# Interface changes in a minibinder against a MerR type regulator

The target was a MerR type regulator from Bacillaceae.

Target sequence: ATLSLGLLETSNQGLDEEHQENEFEQITDAVNTFIYSIYDVRDDNREERQKDAELVVTKDMMERFFPETEEETTLSMEYRIKDINIYPSVEKESALVVFEGSTVNLNNGQREDNRITVEAFLQNEGEKWIVNDFKQIHAETLGS

Starting binder sequence: MLSDDEIIKLGLDLLDWIDSKNISESEARKFYDVLKEKYGDDGVEVLEIAIQAAKFGVSIKFFLDLLNSMAERRRRR

All structures, and every gain or loss in binding, were computed predictions that no experiment checked.

## Y32W/E45K/D65Q

The binder's Y32 rested against target E71, while E45 grazed target T74 and D65 lay near target N105, N108 and Q110. Per the model, these changes probably impaired recognition severely. No reliable complex emerged, and the old contacts did not explain why.

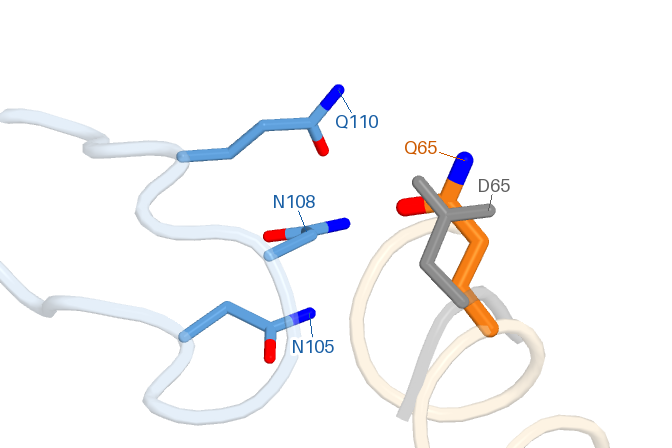
D65Q beside target N105, N108 and Q110, overlaid on the earlier pose, with the old side chain gray, the new one orange and target residues blue. The close-ups each come from a single predicted structure, whose polar contacts are dashed; only those that persist from model to model count as bonds in the text.

## K55R/F62Y/L66F

Binder K55 lay against target Y39 and hydrogen-bonded to I38 and Q136. F62 covered target T103 to N105 and Q110 to E112, and L66 met S76, M77 and N105. Set against the starting design, this variant had inferior predicted binding. Y62 added hydrogen bonds to the target backbone and F66 kept the leucine's partners, but R55 lost the lysine's contacts and approached target R49, suggesting charge repulsion. Binder G57 and R73 also lost their bonds to target T141 and N107.

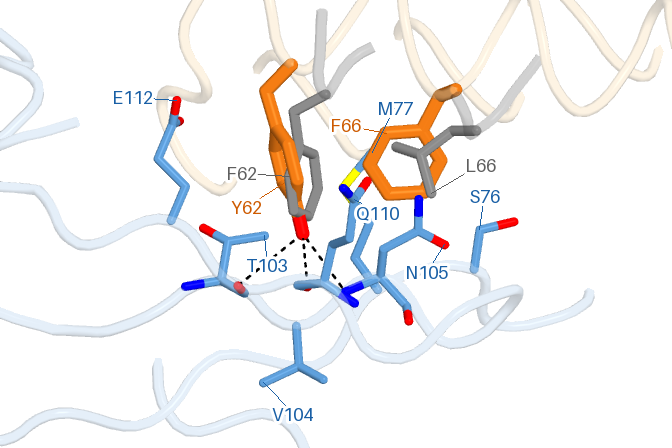
F62Y and L66F with target S76, M77, T103 to N105, Q110 and E112.

## E48R/I49F/F62Q

Binder E48 and I49 only brushed target T73 and S76, whereas F62 made broad contact. In prediction, the variant performed far worse than the starting design and found no dependable placement. A flexible, polar glutamine may have been a poor substitute for the flat ring.

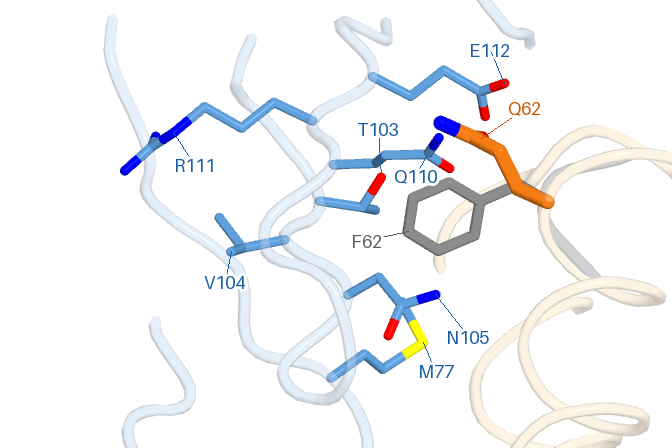
F62Q overlaid on the earlier pose, near target T103 to N105 and Q110 to E112.

## F56I/V58S/S59Y

Binder F56 sat among target Y39, M77, Y79 and T103, with a backbone hydrogen bond to N114. In the following loop, V58 touched target T103 and S59 bonded to E112 and T141. The model indicated that recognition was probably badly weakened, and left the complex unresolved. Isoleucine may have filled the aromatic site poorly, and tyrosine could have crowded the loop.

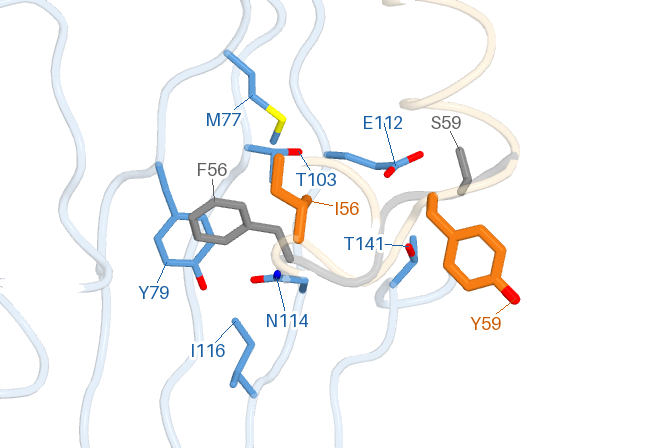
F56I and S59Y overlaid on the earlier pose, near target Y79, T103, E112, N114 and T141.

## Y32D/I49P/F56M/D65G

These changes replaced the binder rings facing target E71 and Y39/Y79, along with the lightly engaged I49 and D65. Computed binding was far inferior to that of the starting design. D32 made no lasting contact, M56 kept target Y39, Y79 and N114 but lost M77 and T103, and binder S26 left target R64. Proline and glycine may also have destabilized their helices.

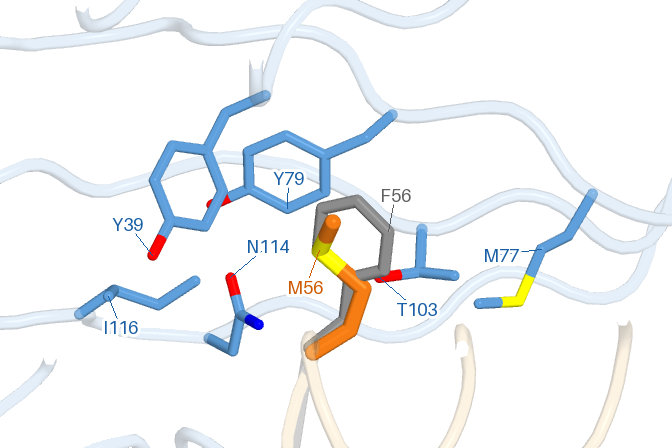
F56M among target Y39, M77, Y79, T103, N114 and I116.

## E48N/Q52V/F62A

Binder E48 skirted target T73, Q52 leaned on M77, and F62 spanned the patch around T103 and E112. The variant was predicted to perform much worse than the starting design, with no settled binding mode. Alanine presumably left most of that patch uncovered.

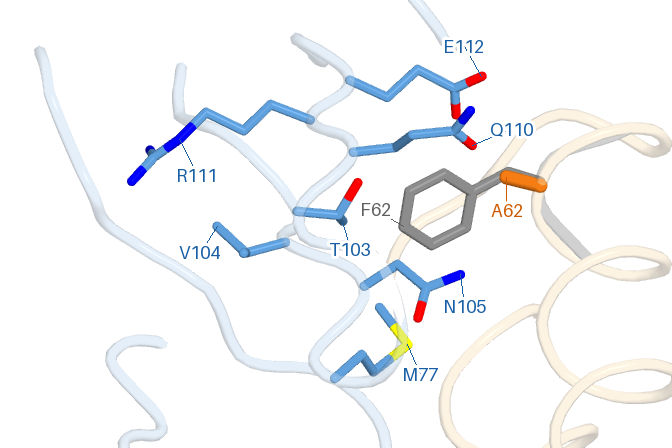
F62A overlaid on the earlier pose, near target T103 to N105 and Q110 to E112.

## Q52E/V58A/F62D/D65E

Binder Q52 contacted target M77, V58 and F62 shared T103, and D65 lay at the rim near N108. Per the model, recognition probably suffered greatly, and the binder's position became uncertain. Added negative charge could have been unwelcome on this acidic target, particularly where aspartate replaced the ring beside target E112.

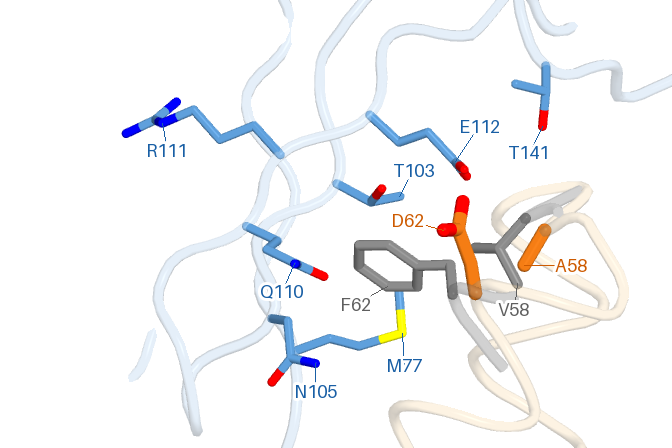
F62D and V58A overlaid on the earlier pose, near target T103, N105, E112 and T141.

## V58T/F63L/D65Q/S69A

Binder V58 and S69 touched target T103 and N107 respectively, D65 was peripheral, and F63 had no persistent partner. Against the starting design, modelled binding proved far inferior, and no trustworthy complex formed. The contacts offered little explanation, although F63 may have supported the binder's own fold.

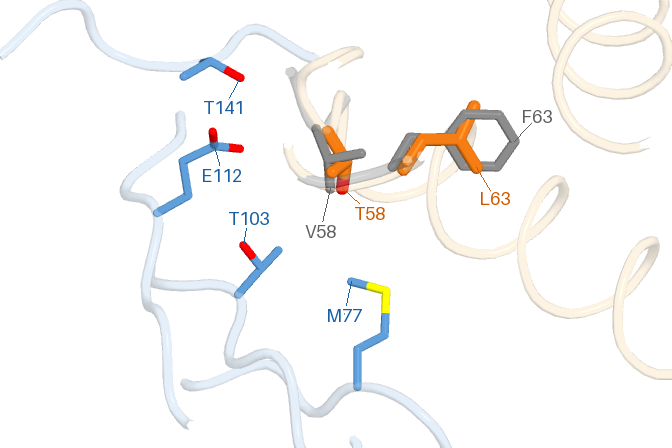
V58T and F63L overlaid on the earlier pose, near target M77, T103, E112 and T141.

## S26A/V44A/D65Q/L67F

Binder S26 met target R64, V44 and D65 made glancing contacts near T73 and N108, and L67 had no steady partner. The variant performed far worse than the starting design in the prediction and could not be placed reliably. This was the third such result involving D65Q, which cast suspicion on that change without isolating it.

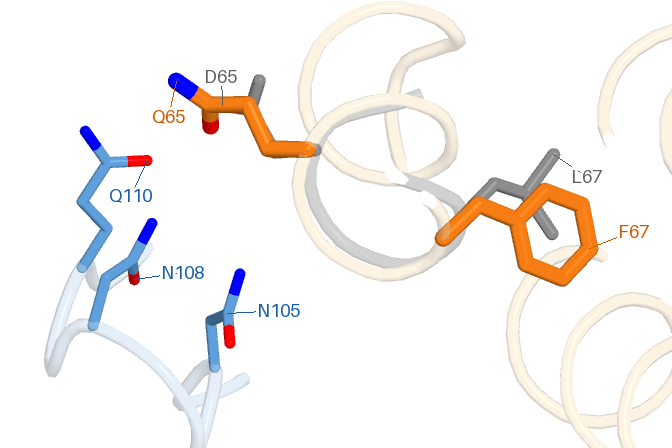
D65Q and L67F overlaid on the earlier pose, with target N105, N108 and Q110.

## E48Y/K55S/F62W/L66H

Besides the marginal E48, these changes affected binder K55 at target I38 and Y39, F62 at T103 and E112, and L66 at M77. The model suggested a severe loss of recognition and gave no credible arrangement. Serine was probably too short to reproduce the lysine's side-chain contacts, and the new rings may have fitted poorly.

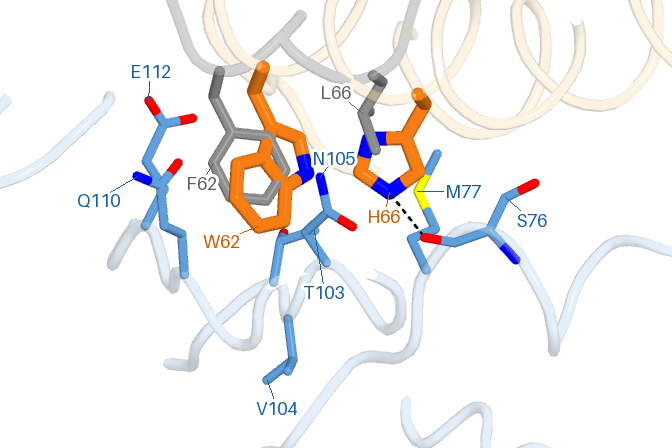
F62W and L66H with target S76, M77, T103 to N105, Q110 and E112.

## S24E/V44L/Q52W

Binder S24 had no stable contact, V44 grazed target T73, and Q52 lay against M77 alone. Compared with the starting design, predicted binding was superior, and the variant became the best design so far.

W52 spread across target V41, M77, E78, Y79 and T103 and hydrogen-bonded to T103. E24 formed a salt bridge with target R64, while L44 made no steady contact. Binder F56 exchanged target M77 for I116, and L66 lost S76. The indole, which combines a broad nonpolar face with a hydrogen-bond donor, plausibly suited this mixed surface, though the salt bridge may have shared the credit.

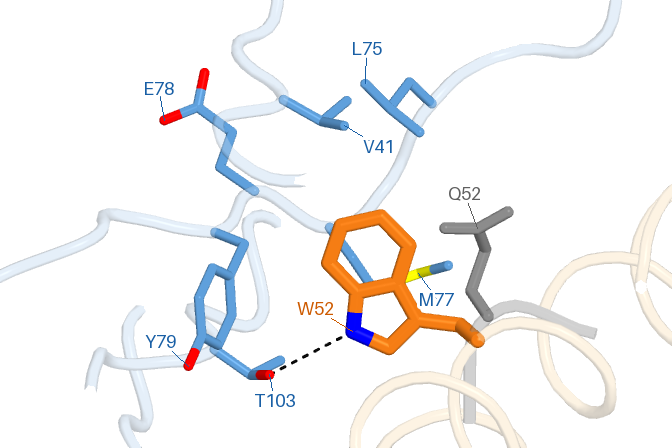
Q52W among target V41, L75, M77, E78, Y79 and T103.

## E24D/F56L/S59F

In the updated binder, E24 paired with target R64, F56 met Y39, Y79 and I116, and S59 bonded to E112 and T141. The variant was predicted to fare much worse than the best design so far, and its placement was unresolved. Phenylalanine lacked the serine's hydroxyl, while leucine and aspartate may have fallen short of their partners.

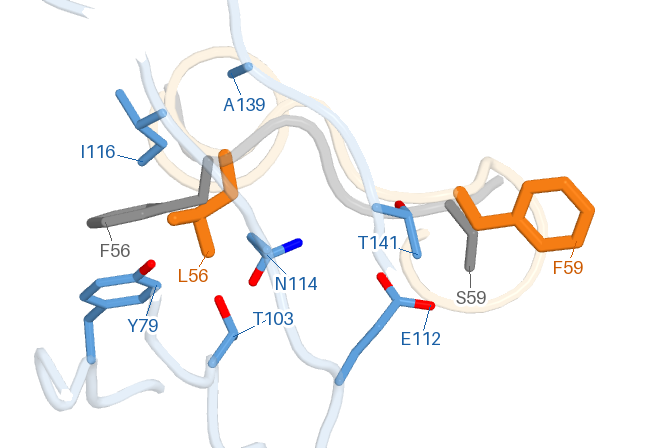
F56L and S59F overlaid on the earlier pose, near target Y79, E112, N114, I116 and T141.

## E24T/V34I/W52Q

These changes replaced binder E24, the partner of target R64, and W52, which covered the site around M77, along with the noncontacting V34. Per the model, they probably impaired recognition. T24 and I34 made no lasting contact, and Q52 reached only target M77. Binder F56 regained target M77 and T103, and L66 regained S76, evidently without compensating. The result supported the value of E24 and W52 together but did not separate them.

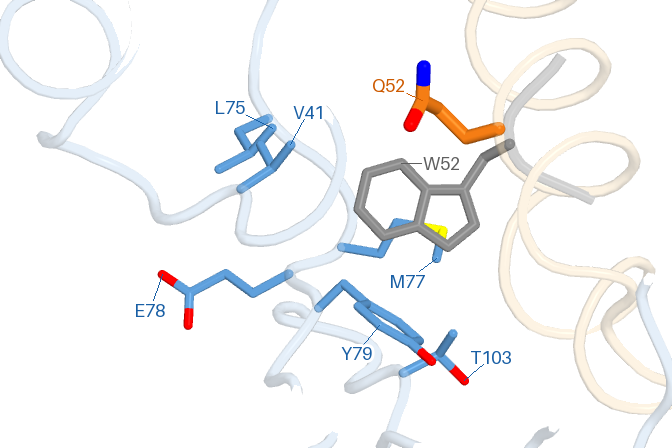
W52Q among target V41, L75, M77, E78, Y79 and T103.

## S3T/Y32W/D33K/V58T

Binder Y32 rested on target E71, and V58 now only skimmed T103, E112, N114 and T141. S3 and D33 had no steady partners. Set against the best design so far, the variant showed superior computed binding, and all its changes were carried forward.

W32 reached both E71 and T73 of the target loop. Binder L44 also gained target T73 and E45 hydrogen-bonded to S76, although F62 lost N105. T58 remained marginal, and T3 and K33 made no stable contact. The larger ring may have helped seat the loop, and lysine may have suited the acidic surroundings. Y32W and V58T had each appeared in a much poorer variant, so their effects probably depended on the accompanying changes or were masked by them.

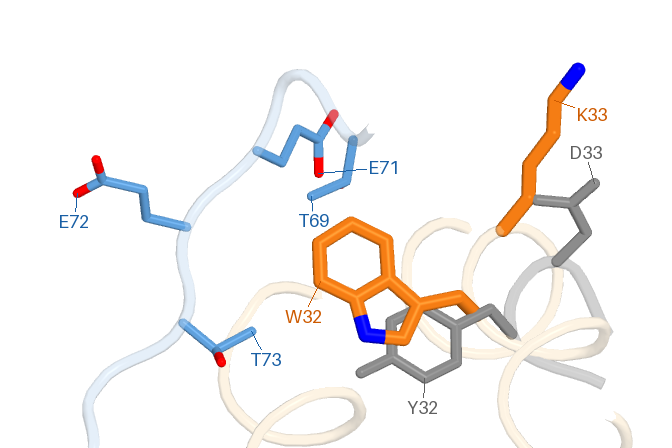
Y32W and D33K beside target T69, E71, E72 and T73.

## F56V/S59H/M70T

Binder F56 lay against target Y39, Y79 and I116, S59 bonded to E112, and M70 brushed N107. The variant performed far worse than the best design so far in the model, yielding no convincing complex. As in earlier variants that changed both 56 and 59, losing the ring and enlarging the serine were both plausible causes.

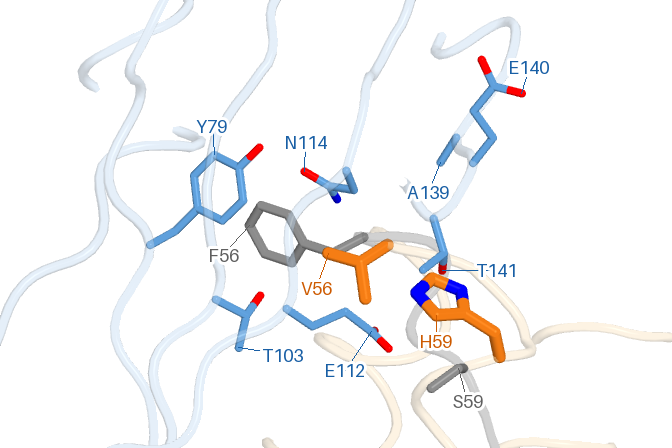
F56V and S59H overlaid on the earlier pose, near target Y79, E112, N114 and T141.

## W52H/F62Y/D65E

Binder W52 filled the site around target M77, F62 covered T103 and Q110 to E112, and D65 now hydrogen-bonded to N105 and N108. According to the model, recognition was probably greatly reduced, and no reliable orientation remained. Y62 had stayed docked in an earlier variant, which pointed tentatively to histidine's smaller ring or glutamate's extra length.

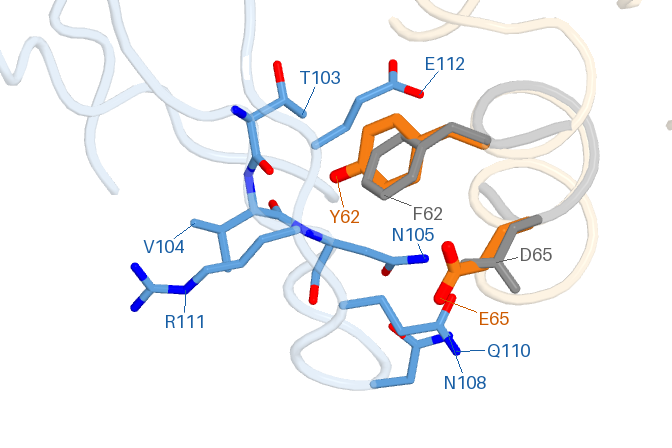
F62Y and D65E overlaid on the earlier pose, near target T103, N105, N108, Q110 and E112.

## K36R/F56Y/F62L/L66V

Binder K36 formed a salt bridge with target E71. F56 faced target Y39 and Y79, F62 faced T103 and E112, and L66 faced M77 and N105. Predicted binding was far inferior to that of the best design so far, and the complex was poorly defined. Though individually conservative, the changes may together have spoiled the fit by adding a hydroxyl at 56 and shrinking 62 and 66.

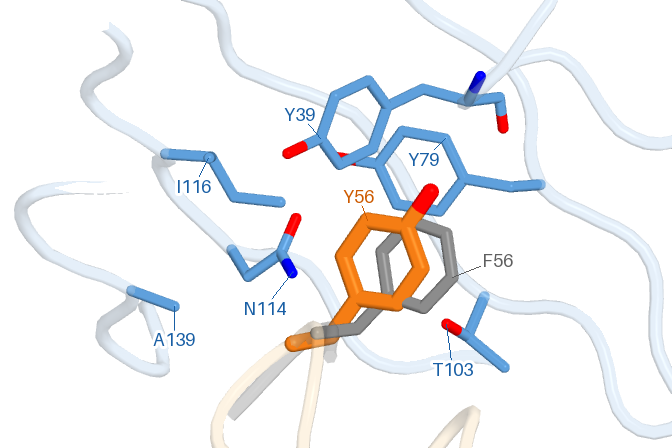
F56Y overlaid on the earlier pose, among target Y39, Y79, T103, N114, I116 and A139.

## The final design

The best design overall combined S24E/V44L/Q52W with S3T/Y32W/D33K/V58T. It was predicted to bind far better than the start, through a confidently modelled interface.

Final binder sequence: MLTDDEIIKLGLDLLDWIDSKNIEESEARKFWKVLKEKYGDDGLEVLEIAIWAAKFGTSIKFFLDLLNSMAERRRRR

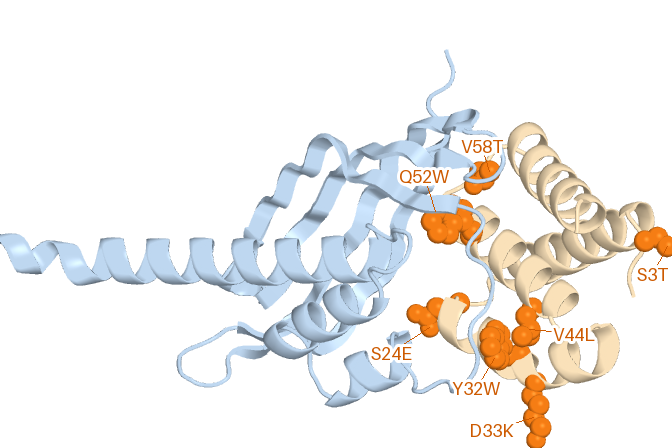
The final complex, with the target pale blue, the binder pale orange and side chains that differ from the start as orange spheres.

## What the predictions favored

The predictions favored an aromatic center on the binder: W52 over target V41, M77 to Y79 and T103, F56 against Y39, Y79 and I116, and F62 across T103 and Q110 to E112. Around it they favored lysine at 55 to reach the backbone of target I38, leucine at 66 against M77, and small loop residues, G57 and S59, bonding to target T141 and E112.

At the edges, the preferred binder paired E24 with target R64 and K36 with E71, and laid W32 and L44 against T73. Its polar E45 and R73 bonded to target S76, while D65 and S69 engaged the asparagines at target 105, 107 and 108.

Every variant that replaced binder K55, F56, S59, F62, D65 or L66 was predicted to bind worse. Because changes always came in groups, no single position was shown to be essential. The predictions nevertheless argued against shrinking the central rings, enlarging S59, placing arginine near target R49 or an acid at 62 beside target E112, and putting proline or glycine into the interface helices.